The site on this target, a LuxR-type helix-turn-helix domain protein from Actinomycetes, posed a problem of mixed chemistry. Glutamates, arginines and a lysine lay among small hydrophobic patches on several helices, so a binder had to cover the nonpolar surface while finding partners for the charges beside it. All structures and changes in binding described here were computed, and none was measured.

The target sequence: MRRPSDPVHRLSYREREVLALIAEGHSNTAIAKRLVVSEAAVGKHIGNILAKLDLPPADDVNRRVLAVLAYLRHSDD

The starting antibody Fv: VH: EVQLVESGGGLVKPGGSLKLSCAASGFTISKHRMSWVRQSPEKRLEWVATILQVFDLTYYPDSVKGRFTISRDNAKNTLYLQMSSLRSDDTAIYYCTRQLYGTYAMDYWGQGTILTVSS VL: DIVVTQSPKFMSTSAGDRVSITCKARQDVDDSLNWYQQKPGQSPKLLIYRASTRHTGVPDRFTGSGSGTDFTLTISSVQSEDVADYFCQQSLFRSYTFGAGTKLELK

Predicted starting complex, target first:
Amino acid sequence: MRRPSDPVHRLSYREREVLALIAEGHSNTAIAKRLVVSEAAVGKHIGNILAKLDLPPADDVNRRVLAVLAYLRHSDD
Amino acid sequence: EVQLVESGGGLVKPGGSLKLSCAASGFTISKHRMSWVRQSPEKRLEWVATILQVFDLTYYPDSVKGRFTISRDNAKNTLYLQMSSLRSDDTAIYYCTRQLYGTYAMDYWGQGTILTVSS
Amino acid sequence: DIVVTQSPKFMSTSAGDRVSITCKARQDVDDSLNWYQQKPGQSPKLLIYRASTRHTGVPDRFTGSGSGTDFTLTISSVQSEDVADYFCQQSLFRSYTFGAGTKLELK
């Protein structure tokens, strides 16, 4: 049996929206504007995404890479 | 050469259903945001559906939400718009569009397919 | 939905004239404002994206400017092939909205 909790299943709808915008190359400022939320809220969503994907802490560039790699691993399934 | 070819338009009575297709060539549909945009007889343009390449997230305006469903078949490189509960103000030319990465401007449009909703 | 208001609705001009079409968004859309041209009997074509970037193959006489809420499309010397409808469109928010259009004709 495959792992019962696919990483995508652990993400909320809003978290999937944020990750989609990250995968499309948007900055936190751009994501905040497009979703009509604060940059602080975007940062919190990214932190939650990384936690739910069991990814280690990294700088903003590395965290974006790790989140996108998690998305790509899911897409290849 | 990028091409988008819509089909499936026709005459439908109010309350009816219809499914539009958009055959894409020259690019891989699963790698782009794709949209449907309609143009009324008064030439007003209205966006009606988007599907994202990421997570297959979909977005709709309130005017069609719950009645229209965008989908795609990646193996056939084809985009779809399933329409139900059609009304006379859904009468329009329906265009399939591809969106630029990042900016989402619609850089390619098909020739359109005509939907007429009339009793 | 972000209303974008386009003016004028109709413009009649002479070949070689400079014309401007304006688009006003009700909210700040940064530079996420695009312009489309639709010639008679054709589908729309992208002219300008991100307020001022010309799409591939668009002649230099087409210039986009503005940011935030106020945007302008300028045609520096109108040619006969520029007879068309012109539409602005905001693409910042997930609900894309178009202006009502401007019909450009030559006298």
């Amino acid at each position: 049996m495959r792992r019962p909790s696919d990483p995508v299943h652990r993400l909320s709808y809003r978290e999937r929206e944020v990750l989609a915008l990250i995968a499309e190359g948007h900055s936190n400022t751009a994501i905040a504007k497009r979703l009509v939320v604060s940059e602080a809220a975007v940062g919190k969503h990214i932190g939650n995404i990384l936690a739910k994907l069991d990814l280690p802490p990294a700088d903003d560039v590395n965290r974006r890479v790790l989140a996108v790699l998690a998305y790509l691993r899911h897409s290849d399934d | 050469e990028v091409q988008l070819v819509e089909s499936g338009g026709g005459l439908v009575k109010p309350g009816g259903s219809l499914k539009l297709s958009c055959a894409a060539s020259g690019f891989t549909i699963s790698k782009h945001r794709m949209s449907w945009v309609r143009q009324s007889p008064e030439k007003r343009l209205e966006w009606v559906a988007t599907i994202l390449q990421v997570f297959d997230l979909t977005y709709y305006p309130d005017s069609v939400k719950g009645r229209f469903t965008i989908s795609r078949d990646n193996a056939k490189n084809t985009l779809y718009l399933q329409m139900s509960s059609l009304r006379s103000d859904d009468t329009a030319i329906y265009y399939c569009t591809r969106q630029l990465y990042g900016t989402y401007a619609m850089d390619y449009w098909g020739q359109g397919t005509i939907l007429t909703v009339s009793s | 939905d972000i209303v974008v208001t386009q003016s004028p609705k109709f413009m009649s001009t002479s070949a070689g004239d400079r014309v401007s079409i304006t688009c006003k968004a009700r909210q700040d859309v940064d530079d996420s404002l695009n312009w489309y041209q639709q010639k008679p009997g054709q589908s729309p074509k992208l002219l300008i994206y991100r307020a001022s970037t010309r799409h591939t193959g668009v002649p230099d006489r087409f210039t986009g400017s503005g940011s935030g809420t106020d945007f302008t499309l300028t045609i520096s010397s109108v040619q006969s092939e520029d007879v068309a409808d012109y539409f602005c469109q905001q693409s910042l928010f997930r609900s894309y909205t178009f202006g009502a259009g401007t019909k450009l004709e030559l006298k």

Binder residues carry H: or L: for the heavy or light chain, and target residues have no prefix. Numbering is sequential along each chain and follows no antibody scheme. In the starting model, CDR-H2 lay against the helix bearing R16, E17 and A20 and reached across to Y71. CDR-H3 gathered around E24, while the light chain met K33 and R34.

The first mutant combined H:Y101N and H:Y104R in CDR-H3 with L:L92V in CDR-L3, and its predicted interaction with the target was weakened. Both tyrosines had rested against E24, with H:Y101 hydrogen bonding to the A23 backbone and H:Y104 to E24 and H26. L:L92 had lain along K33 and R34. The mutant could not be placed reliably, so the loss could not be traced to any one mutation, and the starting design remained the running best.

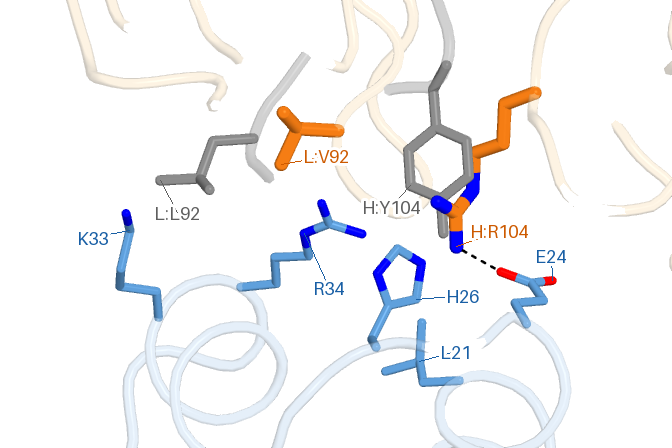
H:Y104R and L:L92V near target residues E24, H26, K33 and R34, with old side chains in gray, new ones in orange and the target's residues in blue. The close-ups each come from a single predicted structure, whose polar contacts are dashed; the text follows the consensus of the predictions, so the two can differ.

H:V54K with L:L92N probably left the binder holding the target more tightly. The valine in CDR-H2 had made only nonpolar contact with A20 and Y71. The lysine still lay against Y71 but also hydrogen bonded to the backbone of Y71, L72 and H74, where a helix ends and exposed carbonyls can welcome an ammonium group. Its neighbor H:F55 gained contacts with H74 and D76. The asparagine, by contrast, only grazed R34, which made the lysine the likelier source of the gain, although it was not tested alone. Both mutations were carried forward.

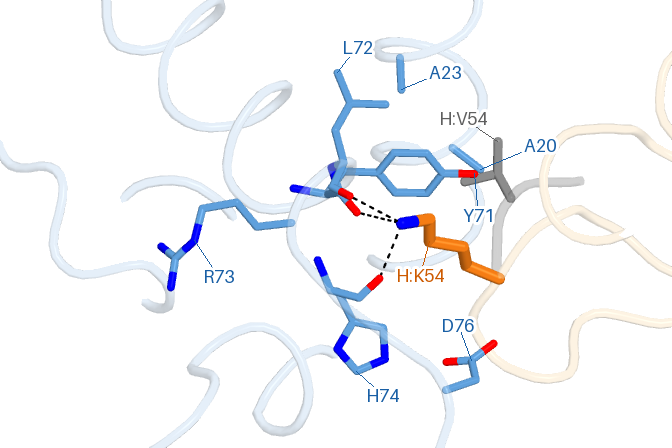
H:V54K with target residues A20, Y71, L72 and H74.

When the binder carried H:G102S and H:Y104R, its predicted affinity fell sharply. The glycine had sat lightly against E24, H26 and R34, and the tyrosine had supplied hydrogen bonds to E24 and H26. Arginine might seem a natural partner for a glutamate, but it would also bring positive charge toward R34 and give up the ring. With no trustworthy pose and a second mutation present, that remained conjecture, and the pair was dropped.

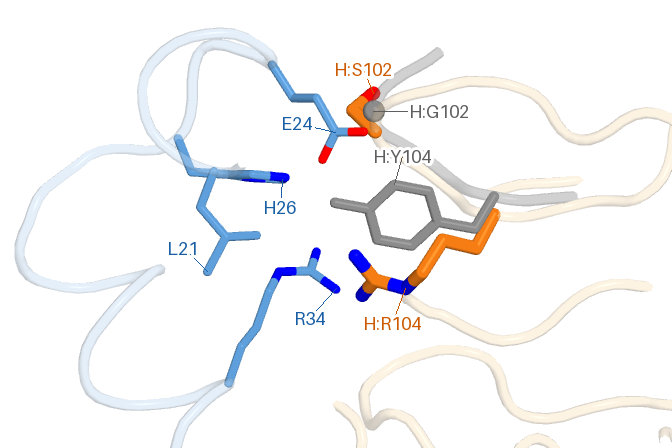
H:Y104R and H:G102S laid onto the earlier design's pose, beside L21, E24, H26 and R34.

H:Y59R, in CDR-H2, greatly weakened the computed affinity and was discarded. The tyrosine had hydrogen bonded to E17, and the arginine yielded no dependable model of the complex. E17 already had a salt bridge to L:R94, so another cation may have been unwelcome there.

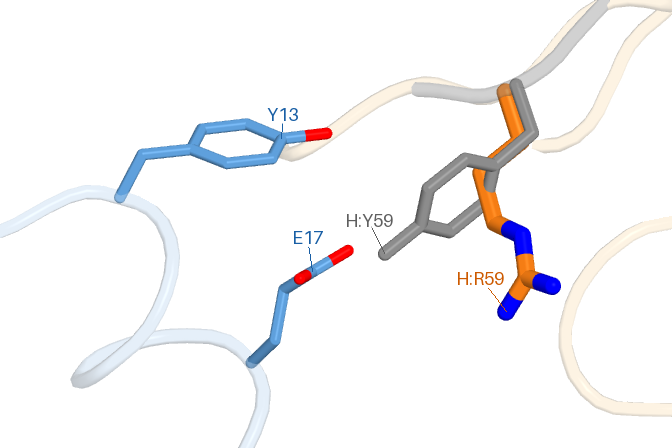
H:Y59R laid onto the earlier design's pose, beside Y13 and E17.

In the H:L52W mutant, the modelled interaction was also much weaker. This CDR-H2 leucine had scarcely reached A20, which suggested room for something larger. Yet the complex with tryptophan could not be modelled with confidence, leaving no contacts to explain the result. The running best kept its leucine.

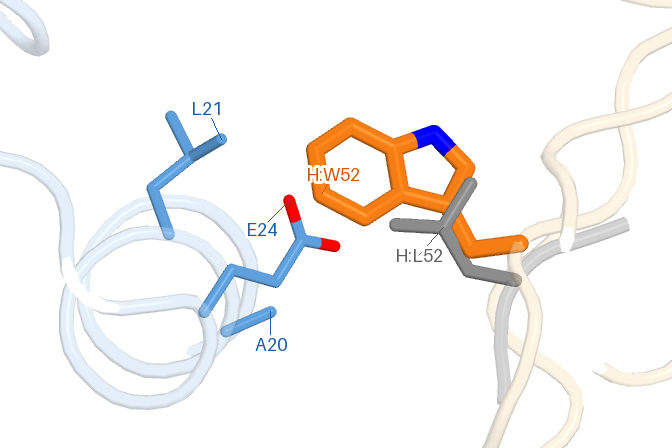
H:L52W with target residues A20, L21 and E24.

H:D56K probably made the binder hold the target less tightly, and it was not kept. The aspartate had sat close to the like-charged D76, so reversing its charge looked attractive. The lysine, however, touched D76 without forming a salt bridge. New contacts appeared elsewhere with Y13 and A20, but H:Q53 lost its hydrogen bond to E24, and that may have outweighed them.

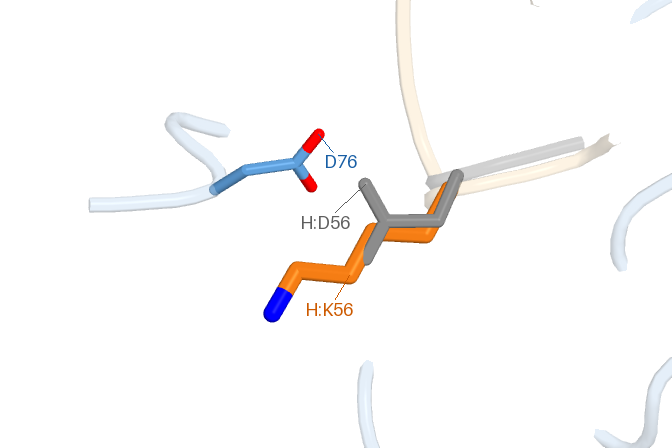
H:D56K with target residue D76.

With H:K54Y, L:D30K and L:S95T together, the expected affinity dropped steeply, and all were set aside. Tyrosine removed the ammonium group that had bound the backbone around Y71, and L:D30K put a positive charge where CDR-L1 had formed a salt bridge with K33. L:S95 had made no lasting contact. Either of the first two mutations could have done the damage, but no credible pose emerged to show how.

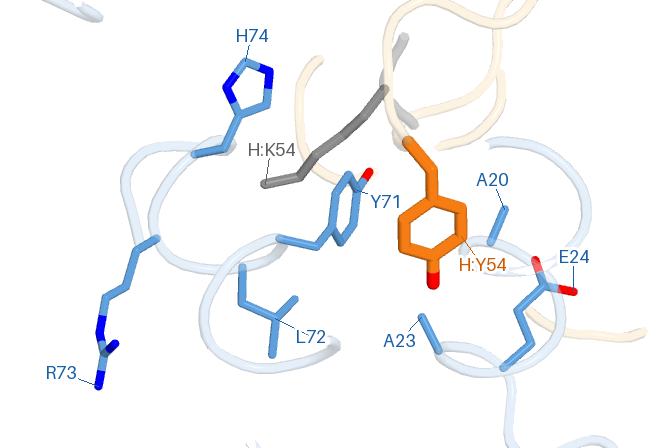
H:K54Y with target residues A20, A23, E24, Y71, L72 and H74.

The combination of H:K54Y, H:Y101G and L:F93V was predicted to weaken affinity greatly and was rejected. The new tyrosine spread over A20, A23, E24 and Y71 but made none of the lysine's backbone hydrogen bonds. Glycine at H:101 left no persistent contact, and valine at L:93 kept L21 and R34 while losing the phenylalanine's reach to E17 and L35. H:Q53 and H:F55 also lost hydrogen bonds, so the cost was plausibly spread over several loops.

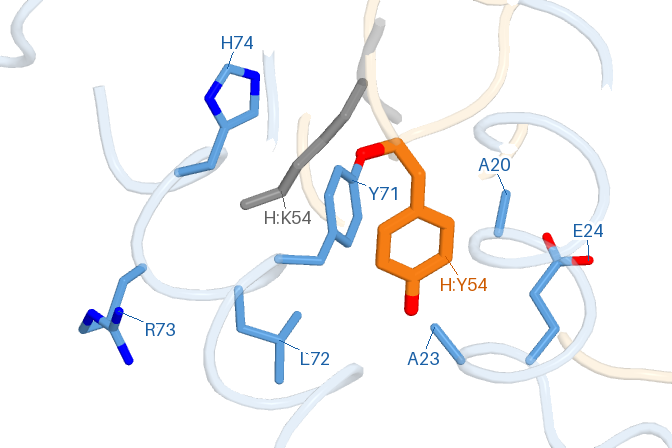
H:K54Y against A20, A23, E24 and Y71, with L72 and H74 nearby.

In the mutant carrying H:L52W, H:Y101F and H:G102N, the predicted interaction was greatly strengthened, and this became the running best. The tryptophan covered E17, A20 and L21, a stretch of helix that leucine had hardly reached. Phenylalanine gave up the tyrosine's hydrogen bond to A23 but stayed against E24, while the asparagine added a hydrogen bond to the E24 backbone. H:Y59 also gained a hydrogen bond to Y13, and L:S32 one to R34. Since the same tryptophan had fared badly alone, its value apparently depended on context. Perhaps the altered CDR-H3 let the indole settle, although the separate contributions were not resolved.

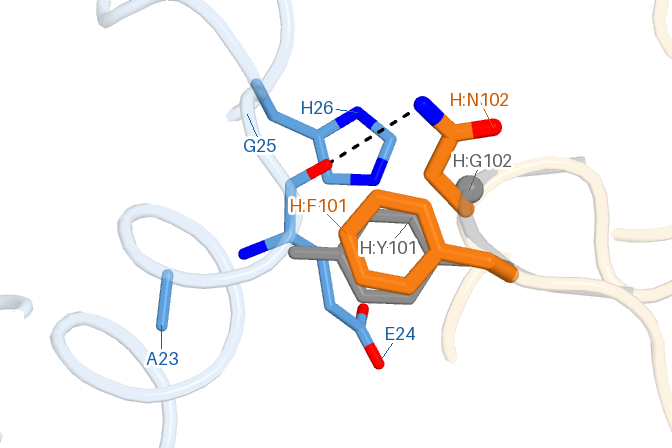
H:Y101F and H:G102N with target residues A23, E24, G25 and H26.

L:F93L probably left the binder holding the target about as tightly as before. In the running best, the phenylalanine touched L21, H26, A30, I31, R34 and L35. Leucine retained L21, H26 and R34, which suggested that a smaller hydrophobic group could supply what mattered. With no clear gain, the phenylalanine stayed.

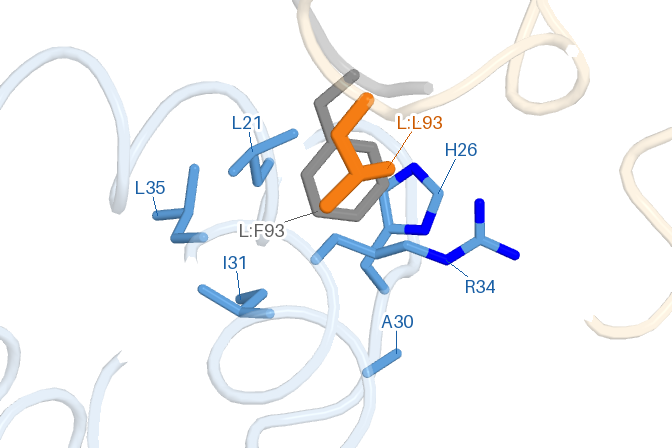
L:F93L among L21, H26, A30, I31, R34 and L35.

Once the binder carried H:D56Y, its computed affinity fell a long way, so the aspartate was retained. Tyrosine removed the like-charge pairing and rested against D76, but H:K54 lost its hydrogen bonds to Y71 and L72, and H:W52 came away from E17. Both replacements at H:56 had thus coincided with losses elsewhere in CDR-H2, hinting that the aspartate helped the loop keep its shape.

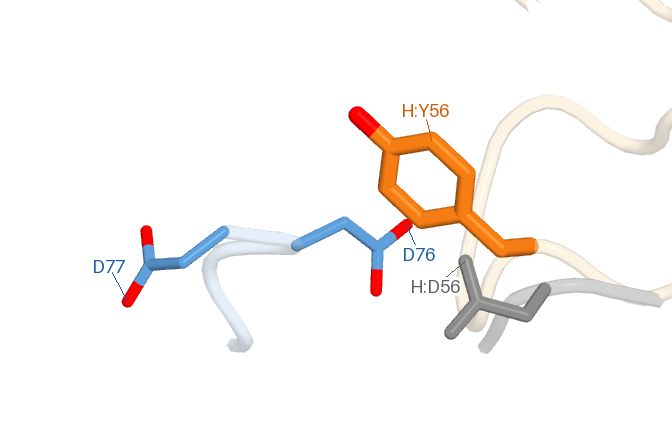
H:D56Y beside D76 and D77.

H:K54Y paired with L:D30G greatly weakened the predicted affinity, and neither was adopted. The tyrosine again lay over A20, A23, E24 and Y71, this time hydrogen bonding to E24, as did H:W52. Meanwhile H:R33 and H:Q53 lost their polar links to that glutamate, the lysine's backbone bonds were gone, and glycine could not form the salt bridge to K33. Every mutant with tyrosine at H:54 had done badly, though always in the company of other mutations.

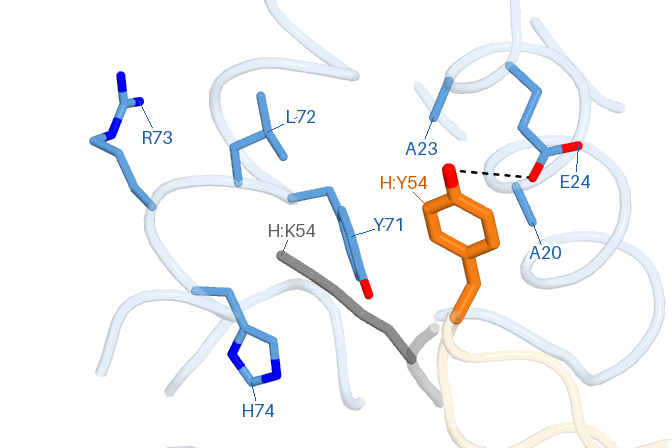
H:K54Y with target residues A20, A23, E24, Y71 and H74.

In the L:N92L mutant, which restored the starting residue, the modelled interaction was strengthened. The asparagine had by then formed a hydrogen bond to R34. Leucine lay along K33 and R34 and made a backbone hydrogen bond to R34, probably benefiting from the long aliphatic stems of these charged residues. L:F93 gained V36 and left L21, and the gain came despite the loss of the H:R33 salt bridge to E24 and the L:S32 bond to R34. The leucine was carried forward.

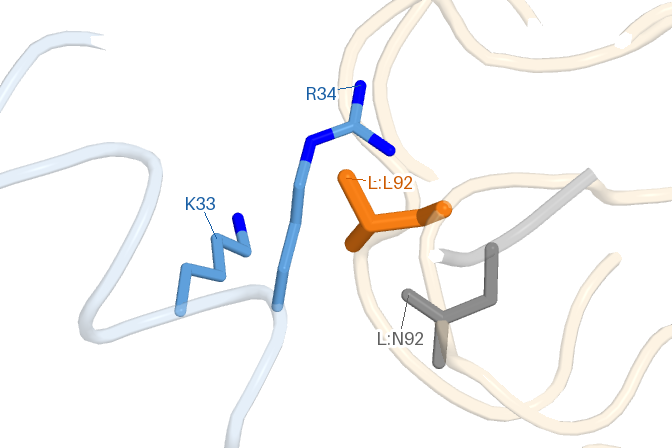
L:N92L with target residues K33 and R34.

H:Y104L probably left the binder holding the target far less tightly, and it was discarded. The tyrosine had both covered and hydrogen bonded to E24 and H26, whereas leucine merely brushed E24 and R34. The return of the H:R33 salt bridge did not compensate. This single mutation suggested that the position needed the ring, the hydroxyl or both, in keeping with the earlier arginine mutants.

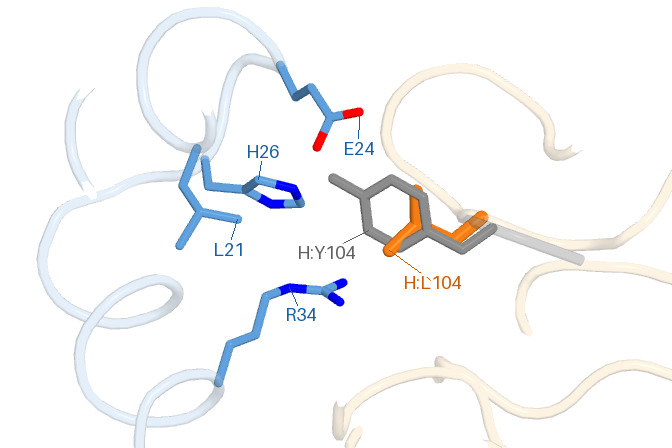
H:Y104L with target residues L21, E24, H26 and R34.

With L:D28P in CDR-L1, the predicted affinity held about steady. The aspartate had formed a salt bridge with K33, and proline made no sustained contact. That bridge seemed dispensable, perhaps because L:D30 also paired with K33. The running best was left unchanged.

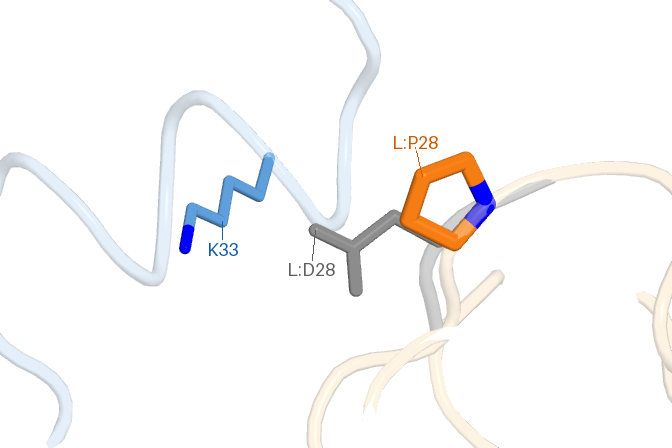
L:D28P beside K33.

The best design overall was therefore the one reached with L:N92L. It differed from the start by H:L52W, H:V54K, H:Y101F and H:G102N, had a confidently modelled interface, and was predicted to bind far better.

Its sequence: VH: EVQLVESGGGLVKPGGSLKLSCAASGFTISKHRMSWVRQSPEKRLEWVATIWQKFDLTYYPDSVKGRFTISRDNAKNTLYLQMSSLRSDDTAIYYCTRQLFNTYAMDYWGQGTILTVSS VL: DIVVTQSPKFMSTSAGDRVSITCKARQDVDDSLNWYQQKPGQSPKLLIYRASTRHTGVPDRFTGSGSGTDFTLTISSVQSEDVADYFCQQSLFRSYTFGAGTKLELK

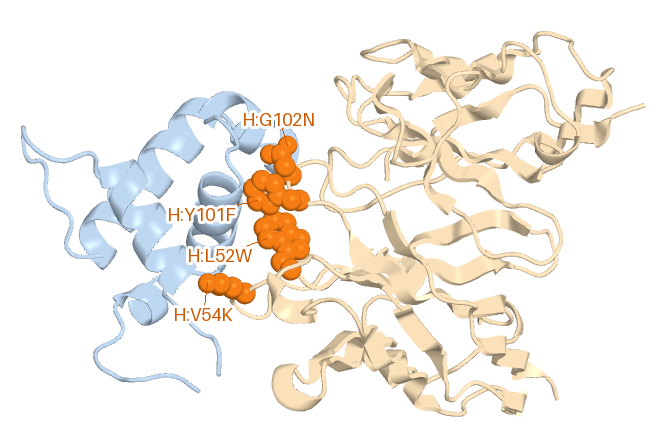
The whole final complex, with the target in pale blue, the binder in pale orange and the side chains that differ from the start as orange spheres.

For this target, the predictions favored a binder that paired broad side-chain packing with well-placed hydrogen bonds. The clearest preferences were for tyrosine at H:104 against E24 and H26, tyrosine at H:59 beside E17, aspartate at H:56, and leucine at L:92 along K33 and R34. Lysine at H:54 appeared to suit the exposed backbone at Y71, L72 and H74. Tryptophan at H:52, over A20 and L21, was favored only together with H:F101 and H:N102 at E24. H:F55 and H:L57 provided packing around R16 but were never varied. L:93 accepted either phenylalanine or leucine, and L:D28 could be spared, while an acid at L:30 remained the safer partner for K33.

The predictions argued against trading the tyrosines at H:59 and H:104 for arginine simply because a glutamate lay nearby, against replacing H:D56 with lysine or tyrosine to relieve an apparent charge clash, and against enlarging H:52 to tryptophan on its own.